# Designing a minibinder against a TetR family regulator

Our target is a TetR family transcriptional regulator from Actinomycetes.

Target sequence: MALTRSDVVDAAIRILDEYGLGDLTMRRLAASLGVQPGALYWHVANKQALLGAVADRILEHLDDDMPTGDWDLRFNELAHRLRAALLAHRDGAEVVAAAHSLRTGQGGTLALLSQVLADAGFTPAEAELAALAVLHYVLGHTADEQGHAQSETLARTAGTPAAGDTASPAGLATPGTATPGTPEGAAGGPQTSDSPLAGETARFGFGLSVFVDGLRARLT

Starting binder: DESILDILDKAINGDYDYEEFYEALDEFLESDDVSDETRDAVDDIYDEDYFNKDALENLYDLLEAEA

The two are predicted to dock like this:
């Protein structure tokens, strides 16, 4: 059986998505592929290189079919795409932040953001600094967002009794299942902006707009 | 062929092929006399930067003390 680098990265992503970054160890990865851990190092030099390869895979489509138009439209689009790519994978923001901090992987995201700003007229140095600042914002916001979502998942699971023989919805959905509180009609549309998960897009967008407004002011 | 201590010493000094190093480490772990503490130290090497001398030296010191 010929193990390939792509096989290693694919398996690493499956472990990441199923168990999270903390459980992505070289020994678990090797076991999932039916090899000893040493066999992995023919394909990736170390775990940091593996995380870089995973990060590259998570971010590989950021610039697909980029819109034309003014720099701020393109910059906003890239930042939102970056957030979405990170959210598509469990602990995705943490993996990409680790790869960025360790200088592993291709680092193409920073180059994409910098290029949009350079095209707008920022000097290369300013474009790089601004791109880095937004990258840090996106990584930090998204990591917090993922941690919050995971915390809510644990709370939901812990609140459901595990007695698999309960005859009713659980042993207790909630005492308030008989009180609808908010009918579907009252909740139409805006309830997504009020929930923590739905509101995270709005919070992200606000912070991003502060960055873009500040960048626009510097072009004058 | 080479003892695990000899291999670790070479790795610490940058004088060993890292793919061959990991193969040797895999073989070492198959032996019957590896303590749980030694297994934990090896796991750290698998998950750390291979050229992190602190992790290599920690395993070296553990094995030397167990000899």

Every structure and effect we discuss is computed by a prediction model, not measured, and real binding may differ.

## Helices 2 and 3 and the loop beyond

We begin with D49P, in the binder's loop after helix 3. The starting design has no reliable pose, so we cannot say what Asp49 touches. Under this edit, interaction with the target is predicted to be disfavoured. Proline restricts the backbone, but the mutant is also unplaced, leaving the cause open.

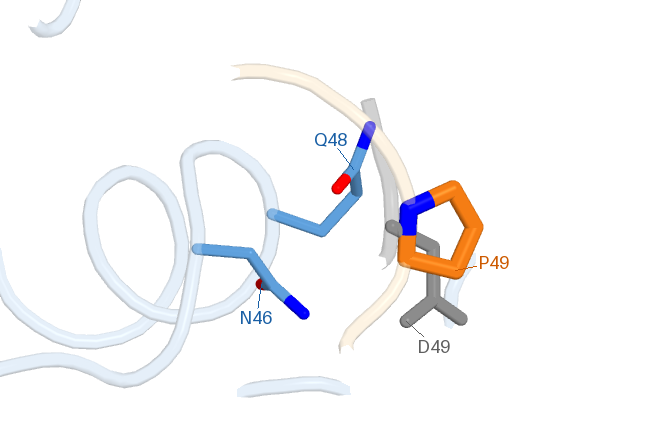
D49P near target Asn46 and Gln48, with the old side chain in gray, the new one in orange and target residues in blue. Throughout, dashed lines are the polar contacts of just the one model drawn; the discussion ignores those that don't recur across predictions.

Now take E19D/D43E, which shortens an acid on helix 2 and lengthens one on helix 3, neither with known contacts. In the model, this mutant engages the target less strongly than the parent sequence, our best design so far. Its position stays uncertain, so we have no structural explanation.

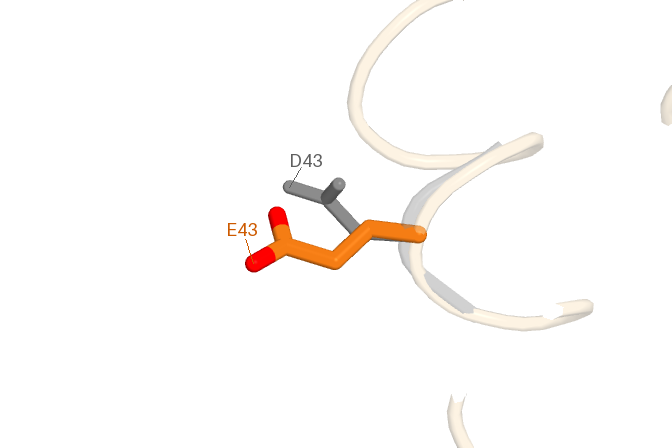
D43E, with the old binder laid onto the new pose and no target residue close enough to draw.

E23A/D26E trims one helix 2 acid and extends another, again with no contacts to start from. The model says the pair weakens the interface. No dependable pose emerges, and we cannot separate the edits.

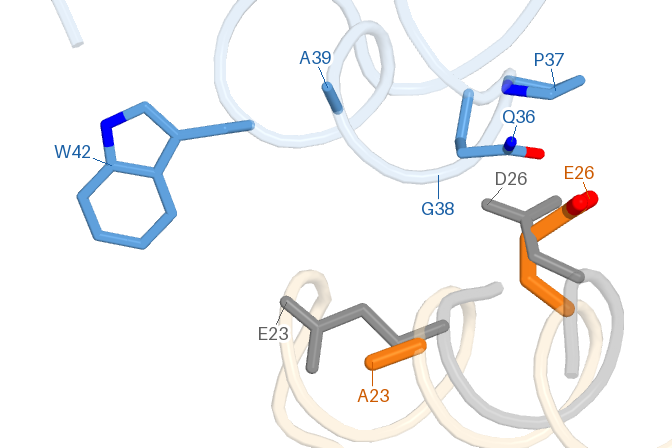
E23A and D26E beside target Gln36, Pro37, Gly38, Ala39 and Trp42.

D47F puts an aromatic ring on helix 3, replacing an aspartate whose partners we cannot yet assign. Note that predicted affinity falls. Losing the charge may matter, but the mutant offers no trustworthy pose to check.

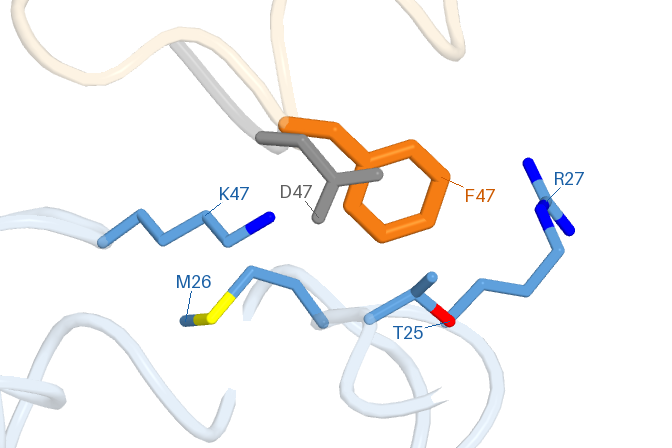
D47F beside target Thr25, Met26, Arg27 and Lys47.

Y18K replaces a helix 2 tyrosine, likewise without defined contacts. Set against the parent sequence, its predicted binding is superior, and we carry it forward. Now we have a credible pose: Lys18 lies against target Tyr41 and hydrogen bonds to the backbone of target Ala45. A flexible chain tipped with an amine can plausibly reach a carbonyl that a stiff ring cannot.

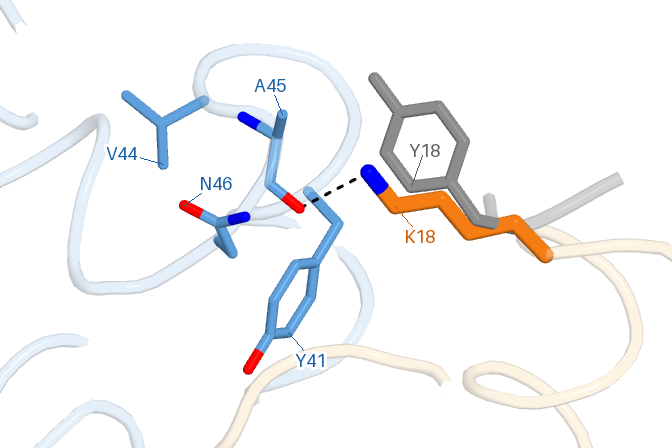
Y18K with target Tyr41, Val44, Ala45 and Asn46.

## The surface around target Gln36, Tyr41 and Arg27

Next comes E30N/F51G. Binder Glu30, on helix 2, rests against target Gln36 and hydrogen bonds to it, while Phe51, in the loop, has no lasting contact. Interaction is expected to be favoured, and both edits join the parent sequence. Asn30 keeps the hydrogen bond, and Gly51 stays out of contact. Elsewhere, binder Asp47 gains a salt bridge to target Lys47, and binder Arg39 settles against target Arg27 despite their like charges. The binder may be seating differently, though we cannot credit either edit alone.

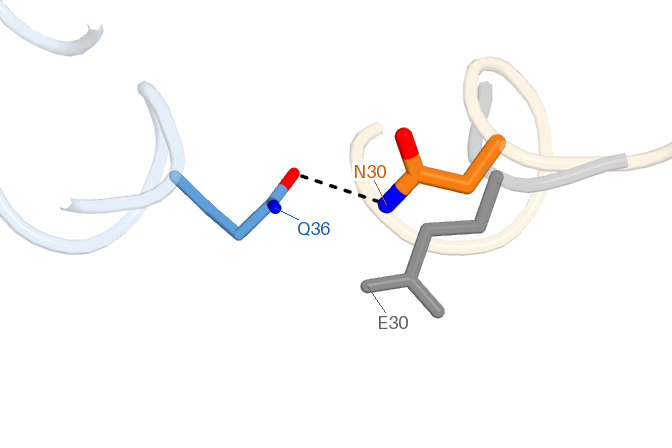
E30N with target Gln36.

Consider Y22W/D47L. Binder Tyr22, on helix 2, leans on target Tyr41. Asp47 sits against target Thr25 and Lys47, forms that salt bridge, and hydrogen bonds with the Met26 backbone and, through backbone, with Gln48. This mutant is predicted to engage the target far less strongly than the parent sequence. It has no reliable pose. Leucine cannot replace the carboxylate's polar bonds, and tryptophan may crowd Tyr41, so either could be responsible.

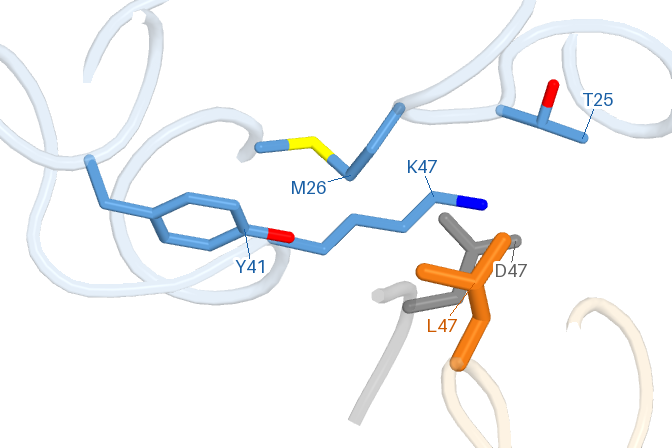
D47L laid onto the earlier design's pose, with target Thr25, Met26, Tyr41 and Lys47.

In E19L/R39D, we replace Glu19, which touches target Trp42, and Arg39, the helix 3 residue pressed against target Arg27. The model says this greatly strengthens the interface, so we keep both edits. Leu19 contacts both Tyr41 and Trp42 of the target. Asp39 makes a salt bridge and a backbone hydrogen bond with Arg27, which binder Tyr46 now touches too. Turning repulsion into attraction probably helps, as may leucine against aromatic rings, but their shares are unknown.

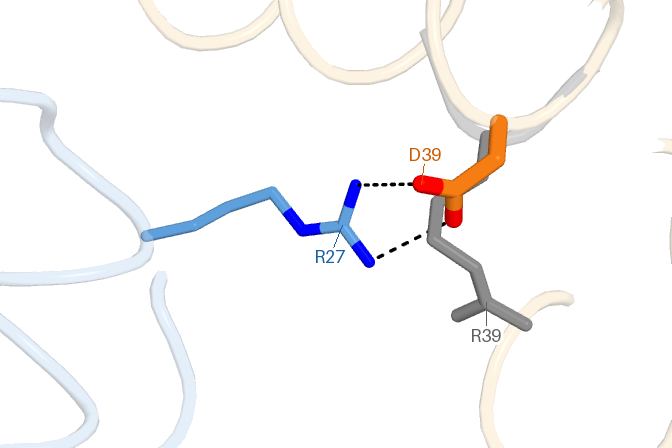
R39D with target Arg27.

Here is E23A on its own, at a glutamate that only grazes target Trp42. Predicted affinity stays about as it is, and we keep the parent sequence. Ala23 makes no persistent contact, which suggests that the glutamate contributes little.

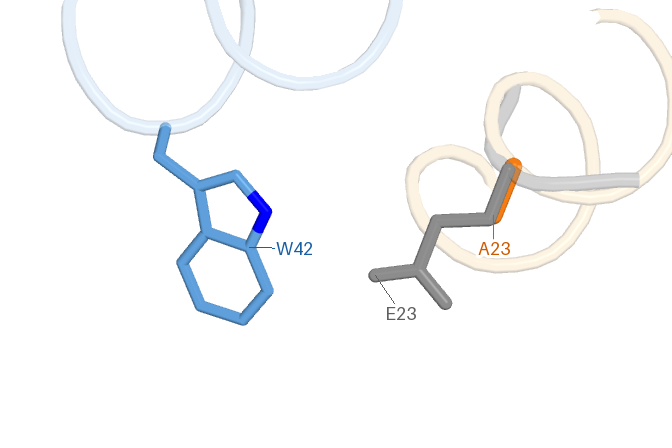
E23A with target Trp42.

## Helix 3 and its neighbours

D43S/D49L removes two acids. Binder Asp43 lies against target Arg27 in a salt bridge, and Asp49 hydrogen bonds to target Asn46. Compared with the parent sequence, modelled binding is far inferior. The model can no longer place the binder with confidence. Serine has no charge for the arginine and leucine's side chain cannot hydrogen bond, so either loss could matter.

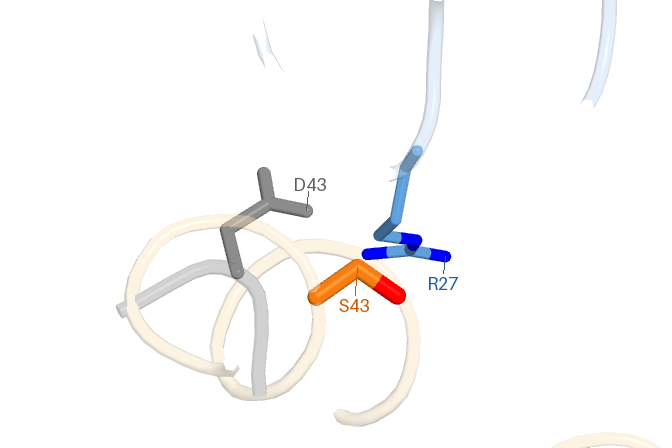
D43S laid onto the earlier design's pose, with target Arg27.

We move to L19V/Y46R. Leu19 covers target Tyr41 and Trp42, while Tyr46, on helix 3, nestles against target Arg27, Pro37 and Tyr41, with a backbone hydrogen bond to the last. Under these edits, interaction is predicted to be strongly disfavoured. Again the pose becomes unreliable. I suspect Arg46, which removes a well-packed ring and brings positive charge toward Arg27, but the shorter valine may contribute.

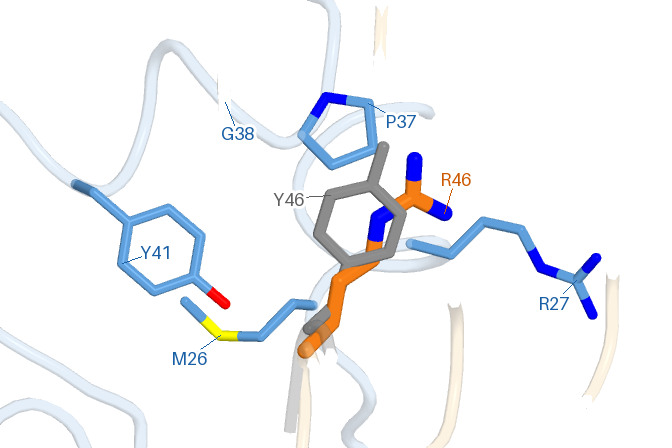
Y46R with target Met26, Arg27, Pro37, Gly38 and Tyr41.

E20D/V42A shortens binder Glu20, which has no regular partner, and binder Val42, which just brushes target Arg27. The mutant is computed to engage the target about as strongly as the parent sequence, which stays in place. Asp20 remains out of contact and Ala42 still brushes Arg27, so both positions look peripheral.

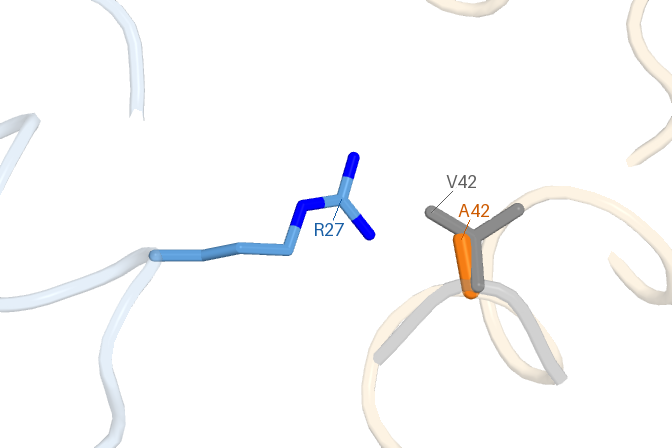
V42A with target Arg27.

## Along helix 2 and elsewhere on the binder

N30L replaces the asparagine that hydrogen bonds to target Gln36. The model says the interface is about as strong as before, and we do not adopt the edit. Leu30 rests against Gln36 instead, and binder Val42 settles onto target Arg27. Either packing compensates, or that hydrogen bond is worth little.

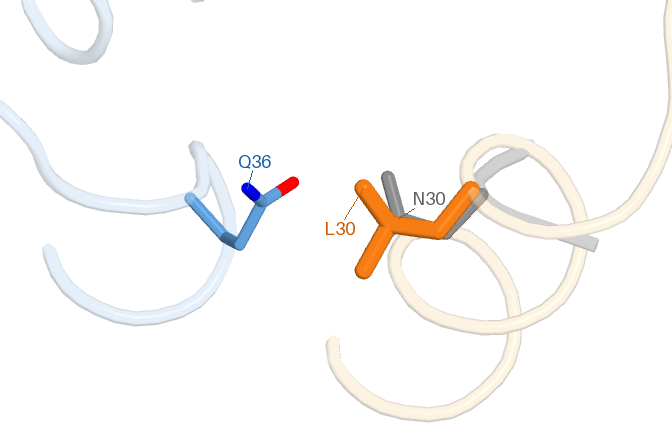
N30L with target Gln36.

Now we take D26E alone. Binder Asp26 lies against target Gln36 and hydrogen bonds to the backbone of target Gly38. Note that predicted affinity drops sharply. Glu26 touches target Pro37 instead. Binder Leu19 and Tyr46 lose their packing on target Tyr41, and Asn30 loses its bond to Gln36. New contacts, from binder Val42 to target Arg27 and binder Asp43 to target Thr25, do not make up for it. The charge is unchanged, so the extra methylene probably spoils a close fit and shifts the binder.

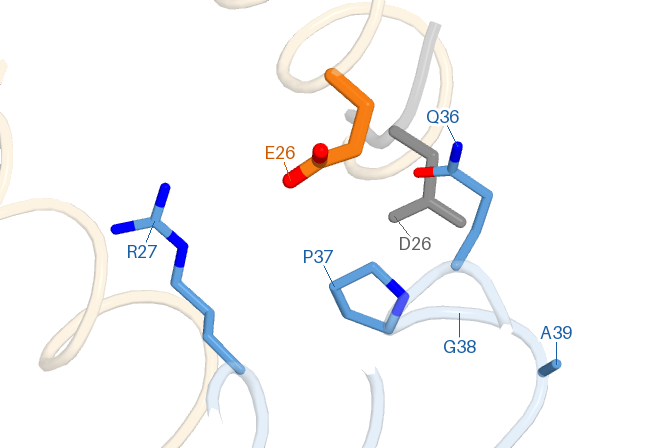
D26E with target Arg27, Gln36, Pro37, Gly38 and Ala39.

E2M/I12M changes a residue in the opening loop and another on helix 1, neither in sustained contact with the target. Set against the parent sequence, predicted binding is essentially indistinguishable, and the edits are left behind. The methionines find no steady partners either, which likely explains it.

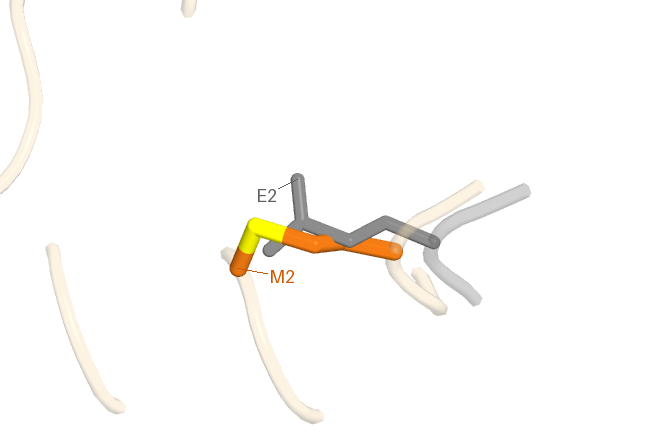
E2M, with no target residue close enough to draw.

L19N/N30T alters the leucine on target Tyr41 and Trp42 and the asparagine bonded to target Gln36. Interaction is expected to be largely unaffected, so the parent sequence stands. Asn19 keeps only the Trp42 contact, and Thr30 scarcely reaches Gln36. Meanwhile, binder Glu23 gains a hydrogen bond to Trp42 and binder Val42 packs against target Arg27, perhaps offsetting the losses. Leucine is apparently not essential here.

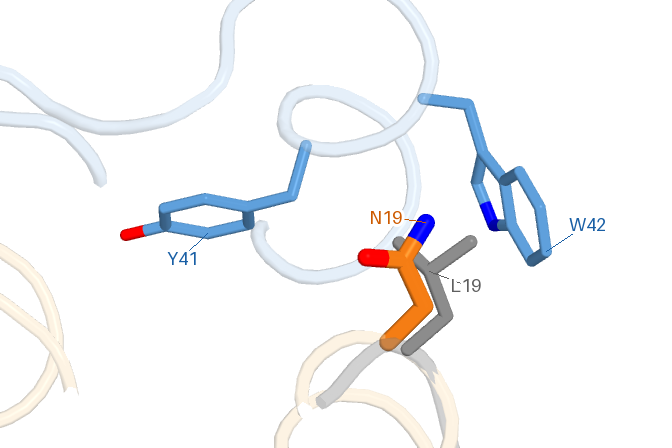
L19N with target Tyr41 and Trp42.

D47K reverses the charge of the helix 3 aspartate that touches target Thr25, bonds to the Met26 backbone and pairs with target Lys47. In the model, this mutant engages the target far less strongly than the parent sequence. No convincing pose survives. Lysine facing lysine should repel, but the phenylalanine and leucine mutants also fare worse, so losing the carboxylate may be the common cause.

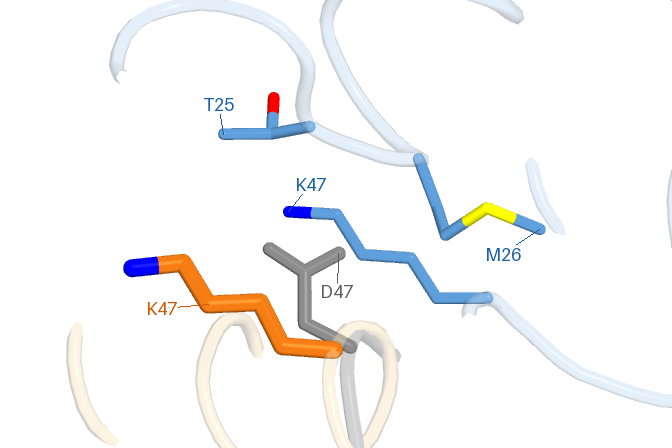
D47K laid onto the earlier design's pose, with target Thr25, Met26 and Lys47.

## What this target asks of a binder

The best design carries Y18K/E19L/E30N/R39D/F51G. It has a confidently modelled interface and is predicted to bind far better than the start.

Final binder: DESILDILDKAINGDYDKLEFYEALDEFLNSDDVSDETDDAVDDIYDEDYGNKDALENLYDLLEAEA

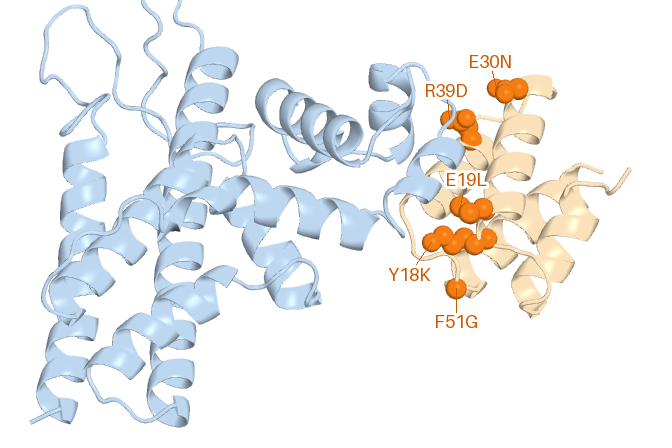
The whole final complex, with the target in pale blue, the binder in pale orange and side chains that differ from the start as orange spheres.

The predictions favour an acidic face on helix 3, with binder Asp39 and Asp43 meeting target Arg27, and binder Asp47 meeting target Lys47 and the Met26 backbone. Beside them, binder Tyr46 supplies a ring against target Arg27, Pro37 and Tyr41, and Asp49 bonds to target Asn46. Of these positions, only 47 is tested alone in a well-placed binder, so the others are less certain.

On helix 2, the model prefers lysine at 18, reaching the target's Ala45 backbone, and a short aspartate at 26, reaching the Gly38 backbone. Binder Tyr22 and Leu19 cover the target's aromatic patch, Tyr22 on Tyr41 and Leu19 on both Tyr41 and Trp42, although a mutant with asparagine at 19 does about as well. Binder positions 2, 12, 20, 23, 30 and 42 tolerate the substitutions tried on this interface.

The predictions argue against positive charge facing target Arg27 or Lys47, against trading the interface aspartates for uncharged side chains, and against lengthening Asp26, even by one carbon.